# Shaping a Minibinder Against Salmon Louse RnhA

The target is RnhA from the salmon louse, Lepeophtheirus salmonis, possibly a single domain of it.

Target sequence: MGFLRSSDNYVKVYTDGSRKPPRSGGIGVFFGQCNINNVSERAQEPVESSHCAEVQAATKAIKVLKRHHETNVNLFTDSDVLNENRTNAGNHRWWNEYNAAKSDLGKVIMISI

Starting minibinder, 63 residues: MTEFEKRQKELLMKTAKEDFGPNDIELLPFYQSGDYFVQPFRMKKTGKIKTLTVSADPKFKLN

The two are predicted to dock like this:
Amino acid sequence: MGFLRSSDNYVKVYTDGSRKPPRSGGIGVFFGQCNINNVSERAQEPVESSHCAEVQAATKAIKVLKRHHETNVNLFTDSDVLNENRTNAGNHRWWNEYNAAKSDLGKVIMISI
Amino acid sequence: MTEFEKRQKELLMKTAKEDFGPNDIELLPFYQSGDYFVQPFRMKKTGKIKTLTVSADPKFKLN
């Protein structure tokens, strides 16, 4: 039950985030069938938008992979915000954490689904 | 085009073909958007446009 990998040995990971108004949400991180590192949990509050949860899910995936010493990642997401590499105005905490975590990896390929 | 850009373009093209099937996609023109290289492609069966994106920052050269 190891990580899914590309032929270039990039770890494949799928992320998803959802909002549950007024201030909660959830995140999912999928590394592969039966992977012990798979995540299904509540997003950290406040979840002010669905983009917040999606960003948190991507950040969680990156932090798990850093713990396992993985540096190159194919990150699959249906989030337009993540795929377009947009940031929220005003130094939003979750975007700051995401960008910091991502900058510590080698290569992150964002793949829209 | 720099050697770094060439390598990143080749990586994105290879990744797109591997994950989506080389005969199932049509690659669209590679471009840079700010700090990111983008490889768009179209799914032949559905017509849907998808992208692969990677940092254009040269500190992410090989390994």
């Amino acid at each position: 039950m190891g990580f899914l990998r590309s032929s270039d040995n990039y770890v494949k990971v799928y992320t998803d985030g959802s909002r549950k108004p007024p201030r909660s949400g959830g995140i999912g991180v999928f590394f592969g069938q039966c992977n012990i590192n798979n995540v299904s949990e509540r997003a950290q509050e406040p979840v002010e938008s669905s983009h917040c949860a999606e960003v948190q899910a991507a950040t969680k995936a990156i932090k798990v992979l850093k713990r396992h010493h993985e540096t190159n990642v194919n990150l699959f997401t249906d989030s337009d915000v993540l795929n377009e590499n947009r940031t929220n105005a005003g130094n939003h905490r979750w975007w700051n954490e995401y960008n910091a975590a991502k900058s510590d990896l080698g290569k992150v390929i964002m793949i829209s689904i | 085009m720099t050697e770094f850009e060439k390598r990143q373009k080749e990586l994105l093209m290879k990744t797109a073909k591997e994950d989506f099937g080389p005969n199932d996609i049509e690659l669209l023109p590679f471009y840079q958007s700010g700090d990111y290289f983008v490889q768009p492609f179209r799914m032949k069966k559905t017509g849907k446009i998808k992208t692969l994106t990677v940092s254009a920052d040269p500190k992410f050269k090989l390994n």

The site centers on the target strand from Lys107 to Ser112. The binder's fourth strand pairs with it, while the binder's first helix covers target Ile109 and Ile111 and reaches a polar patch formed by target Ser6, Ser7, Asp8 and Lys12. The binder's C-terminal loop lies beside target Gly106.

All structures and effects here come from a computational model of the interface, not from measurement. Each design modifies the working design, the best so far, and is compared with it. Residues belong to the binder unless marked as the target's.

## Design 1: T51E + F60A

Strand residue Thr51 hydrogen-bonds through its backbone to target Ser112. Loop residue Phe60 rests against target Ser103 and Gly106, its backbone bonding to target Lys107. Predicted affinity decreases sharply. No reliable binding arrangement emerges, so contacts cannot explain the loss.

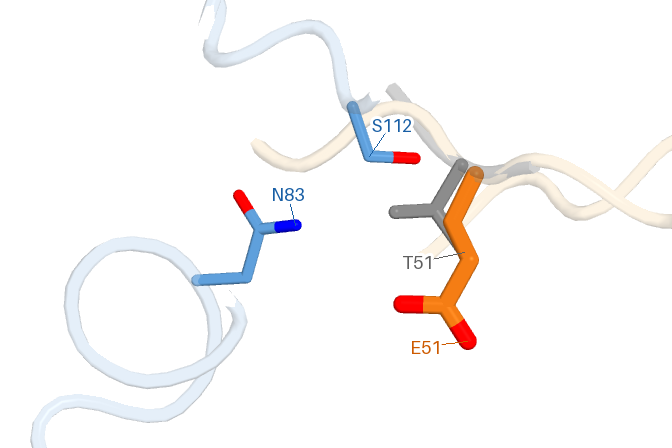
T51E near target Asn83 and Ser112, with the old side chain gray, the new one orange and target residues blue. Dashes in these pictures mark polar contacts in a single prediction; a bond that most other predictions lack is treated as absent in the text.

## Design 2: T51E + T53V

Thr51 and Thr53 pair backbone to backbone with target Ser112 and Met110, respectively. Predicted affinity is much lower, and the binder cannot be placed with confidence. Strand pairing may suffer, although neither change is tested alone.

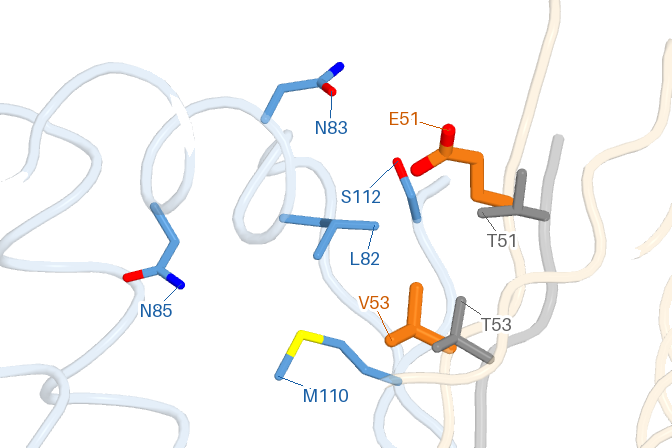
T51E and T53V with target Leu82, Asn83, Asn85, Met110 and Ser112.

## Design 3: D19E + F60I

Helix residue Asp19 forms a salt bridge with target Lys12 and touches target Phe76, while Phe60 meets target Ser103, Gly106 and Lys107. Predicted affinity increases, and this becomes the working design. Glu19 keeps both contacts, and Ile60 lies against target Lys107. Conserving the charge probably preserves the bridge, but either change could supply the gain.

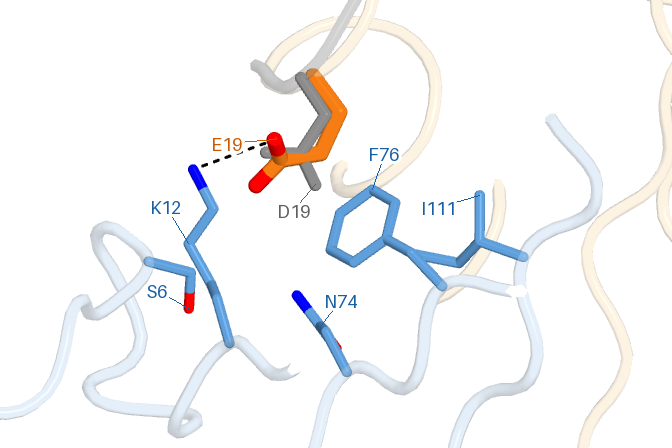
D19E near target Lys12 and Phe76.

## Design 4: L52Y + L62W

Strand residue Leu52 sits against target Ile109 and Ile111, and loop residue Leu62 grazes target Lys107. The pair is predicted to destabilize the complex severely, leaving no dependable structure. A bulky, hydroxyl-bearing ring may fit poorly against the isoleucines, though Trp62 could also be responsible.

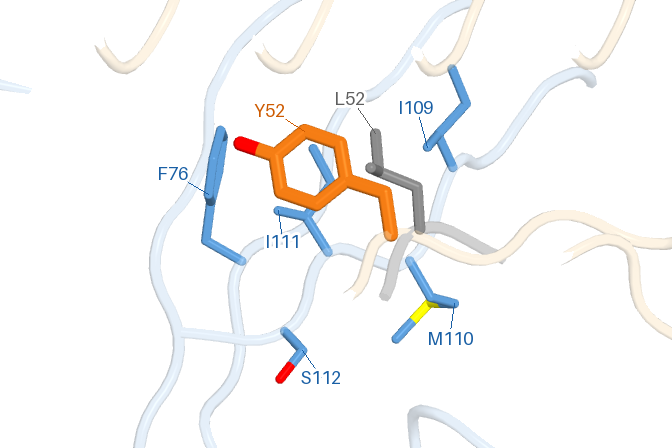
L52Y near target Phe76, Ile109 and Ile111.

## Design 5: L11Y + T51L

Helix residue Leu11 contacts target Tyr10, Lys107 and Ile109, while Thr51 pairs with target Ser112. This design is predicted to bind far more weakly. Its placement is uncertain, so crowding by tyrosine and the loss of threonine's strand preference are only possibilities.

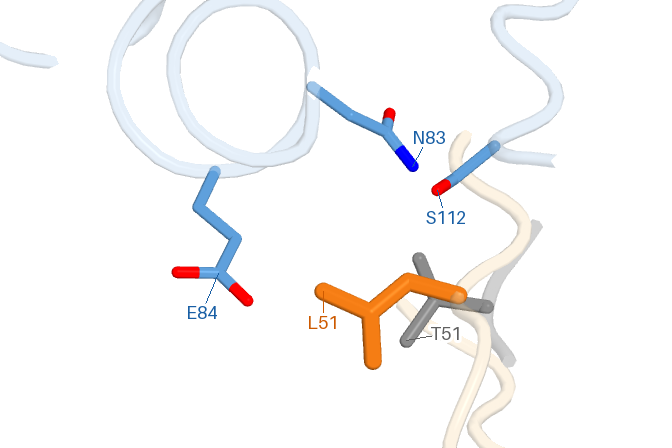
T51L near target Asn83, Glu84 and Ser112.

## Design 6: E18N + K48W

Helix residue Glu18 lies against target Ser6 and Ser7, hydrogen-bonding to the latter's side chain and backbone. Strand residue Lys48 just reaches target Ile113. Predicted affinity is lower. Asn18 only brushes the target loop, Trp48 finds no lasting partner, and Thr51 loses a bond to target Ser112. The shorter, neutral asparagine probably cannot replace glutamate's hydrogen bonds.

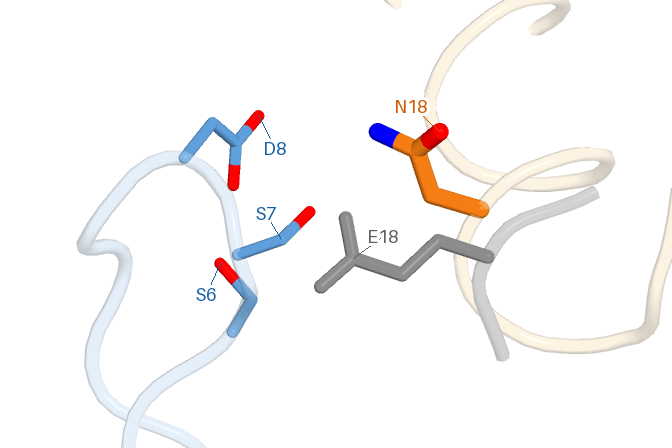
E18N beside target Ser6, Ser7 and Asp8.

## Design 7: F20W + L62N

Helix residue Phe20 covers target Ile111, and Leu62 lightly touches target Lys107. Predicted affinity is essentially unchanged, so the working design stays. Trp20 covers the same isoleucine, and Asn62 meets target Gly106. Either aromatic ring appears to suit this hydrophobic spot.

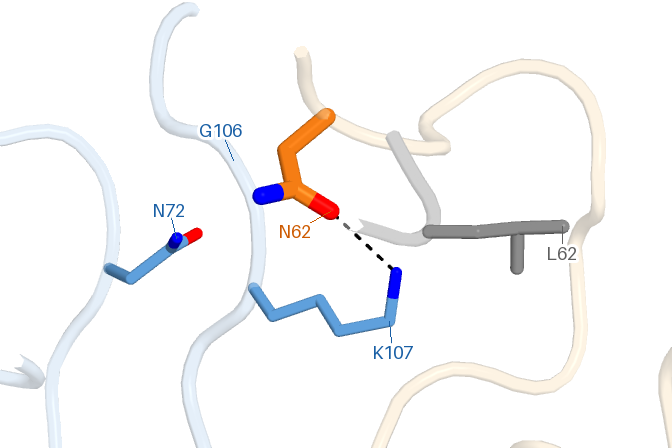
L62N near target Asn72, Gly106 and Lys107, with the old binder superimposed on the new pose.

## Design 8: K14A + V54R

Helix residue Lys14 forms a salt bridge with target Asp8, and strand residue Val54 skims target Lys107 through Ile109. Predicted affinity decreases. Ala14 loses contact, while Arg54 lies against target Lys107 and Ile109. The missing bridge is a likely cost, and placing arginine beside a lysine may add repulsion.

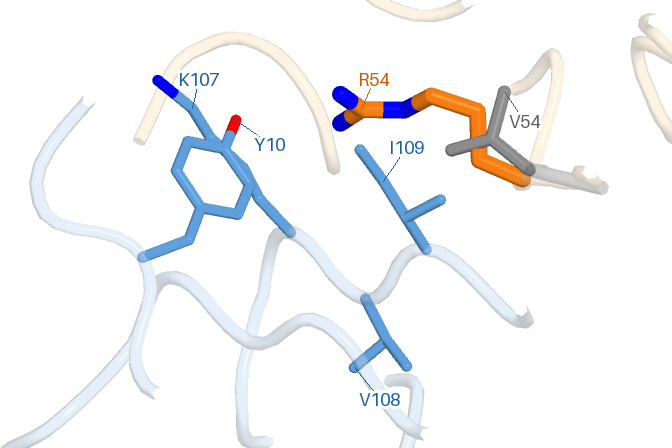
V54R near target Tyr10, Lys107, Val108 and Ile109.

## Design 9: L11A + E18F

Leu11 rests on target Tyr10, Lys107 and Ile109, and Glu18 hydrogen-bonds to target Ser7. The changes are predicted to destabilize the complex. Ala11 scarcely reaches the target. Phe18 still touches target Ser6 and Ser7, but its ring cannot supply the hydrogen bonds, which plausibly contributes to the loss.

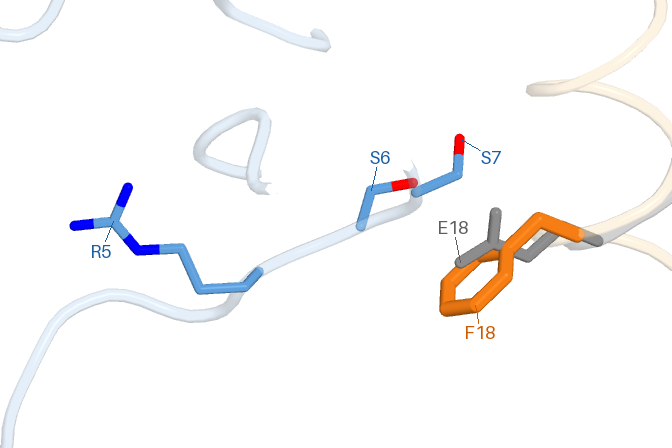
E18F beside target Arg5, Ser6 and Ser7.

## Design 10: K50E + T51E

In the pairing strand, Lys50 contacts target Ile113 and Thr51 bonds to target Ser112. Predicted affinity is lower. The binder sits differently, with Glu50 disengaged and Glu51 only grazing target Ser112 and Ile113. Every design containing Glu51 has lost ground, perhaps through repulsion from nearby target Glu84.

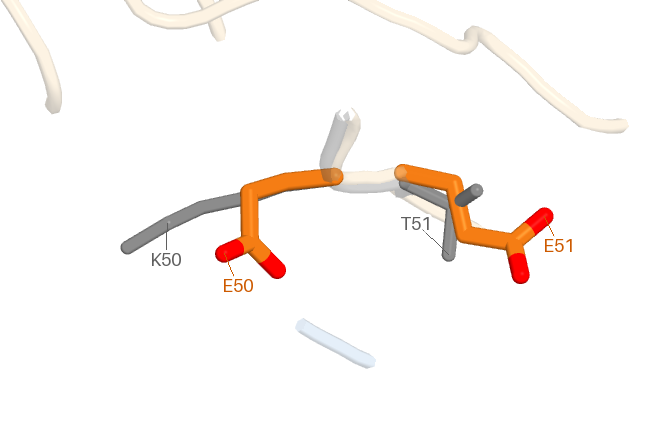
K50E and T51E, with the old binder superimposed on the new pose and no target residue close enough to draw.

## Design 11: L11S + K61N

Leu11 contacts target Tyr10, Lys107 and Ile109, and the backbone of loop residue Lys61 bonds to target Lys107. Predicted affinity increases greatly, and both changes are carried forward.

Ser11 now hydrogen-bonds to target Lys107, Asn61 and Asn63 lie against that lysine, and Leu62 gains a backbone bond with target Gly106, although Thr51 loses a bond to target Ser112. Giving the target lysine a polar partner while removing a nearby positive charge may let the loop settle.

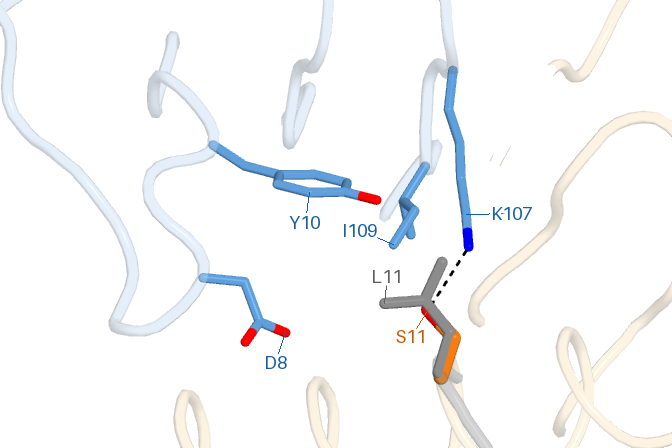
L11S near target Asp8, Tyr10, Lys107 and Ile109.

## Design 12: L52F + N61K

Leu52 covers target Ile109 and Ile111, and Asn61 touches target Lys107. This design is predicted to bind much more weakly. Phe52 retains both isoleucine contacts, but Lys61 disengages, and the loop loses its bond to target Gly106 and Asn63's contact with target Lys107. This fits charge repulsion at position 61, though the larger ring at 52 may also matter.

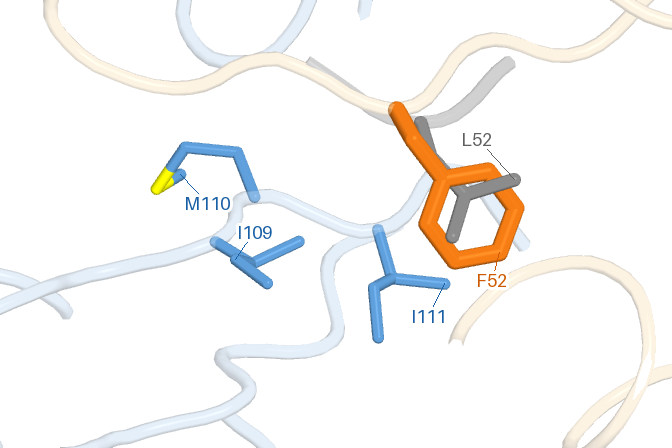
L52F against target Ile109, Met110 and Ile111.

## Design 13: E19M + N63D

Glu19 bridges to target Lys12 and touches target Phe76. Terminal Asn63 bonds to target Asn72 and touches target Lys107. Predicted affinity decreases steeply. Met19 lies against target Asn74, Phe76 and Ile111, Asp63 bridges to target Lys107, and Glu18 loses its bond to the target Ser7 backbone and sits near like-charged target Asp8. The new contacts apparently cannot repay the disrupted polar network.

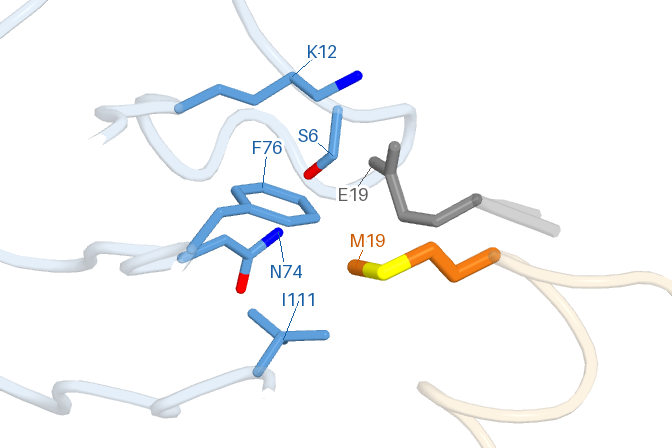
E19M near target Lys12, Asn74, Phe76 and Ile111.

## Design 14: P22E + T51K

Loop residue Pro22 has no persistent target contact, and Thr51 pairs with target Ser112. Predicted affinity is about the same, and neither change is kept. Glu22 stays unengaged, while Lys51 preserves the pairing, bonds through its backbone to target Asn83 and bridges to target Glu84. Positive charge seems tolerated here, but the contacts do not explain why no gain follows.

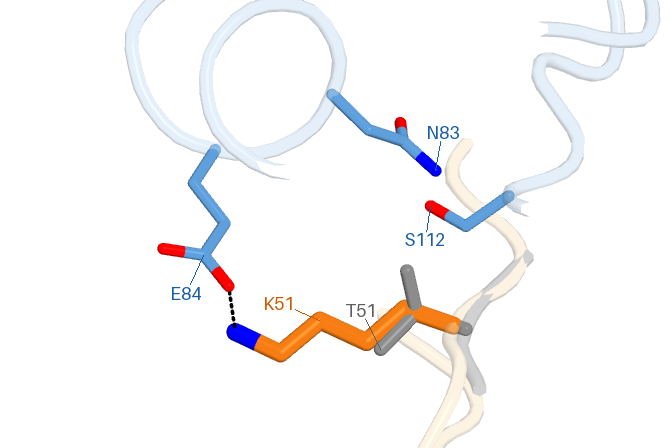
T51K near target Asn83, Glu84 and Ser112.

## Design 15: E19D + L62Q

Glu19 engages target Lys12 and Phe76, while Leu62 both touches target Gly106 and bonds to its backbone. Predicted affinity is higher, making this the working design. Asp19 keeps its predecessor's contacts, Gln62 keeps the backbone bond, and Thr51 regains its lost bond. Ile60 now rests on target Ser103, and Asn63 on target Asn72. Since both acids serve at position 19, a better-seated loop may explain the gain, though neither change is isolated.

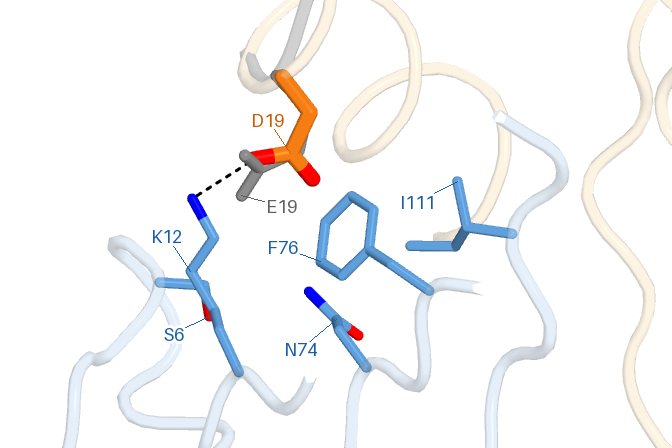
E19D near target Lys12 and Phe76.

## Design 16: Y36A + V54S

Tyr36, in the third strand, hydrogen-bonds to target Asn85 and Lys102, and Val54 leans on target Lys107. Predicted affinity is far lower. Both smaller replacements make only glancing contact, suggesting that tyrosine's reach and hydroxyl, valine's nonpolar surface, or both are important.

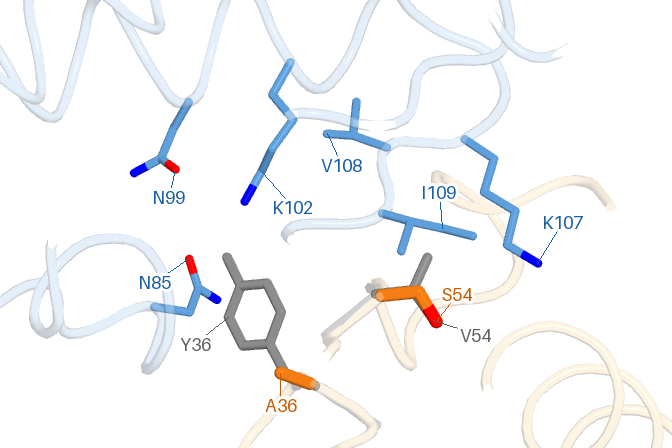
Y36A and V54S with target Asn85, Lys102, Lys107 and Ile109.

## What the target wants from a binder

Design 15 is the best overall, with much higher predicted affinity than the start. It carries L11S + F60I + K61N + L62Q, with position 19 back at aspartate.

Final sequence: MTEFEKRQKESLMKTAKEDFGPNDIELLPFYQSGDYFVQPFRMKKTGKIKTLTVSADPKINQN

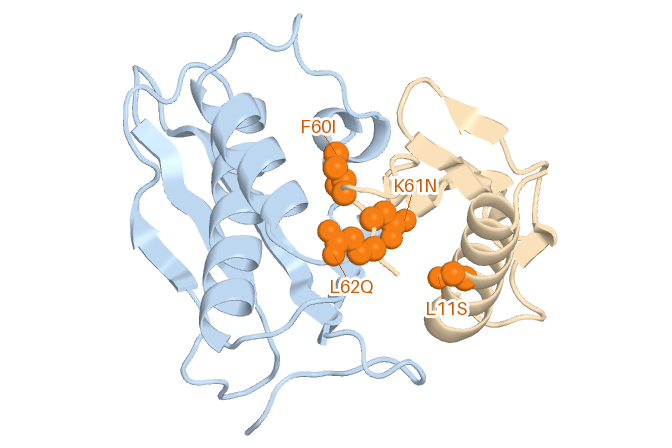
The final complex, with the target pale blue, the binder pale orange and side chains that differ from the start as orange spheres.

The predictions favor backbone pairing of positions 51 and 53 with target Ser112 and Met110, beside a hydrophobic cover for target Ile109 and Ile111: Leu12, Leu52 and an aromatic residue at 20. Around this core they favor matched polar partners: Lys14 for target Asp8, Glu18 for target Ser7, either acid at 19 for target Lys12, and Tyr36 for target Asn85 and Lys102. Near target Lys107, they prefer Ser11, Val54 and a loop ending in neutral, polar side chains at 61 to 63.

Because the changes come in pairs, warnings about single positions remain inferences. The predictions argue against glutamate at 51, aromatic rings at 52, positive charge at 54 or 61, and removing the polar partners at 14, 18, 19 and 36.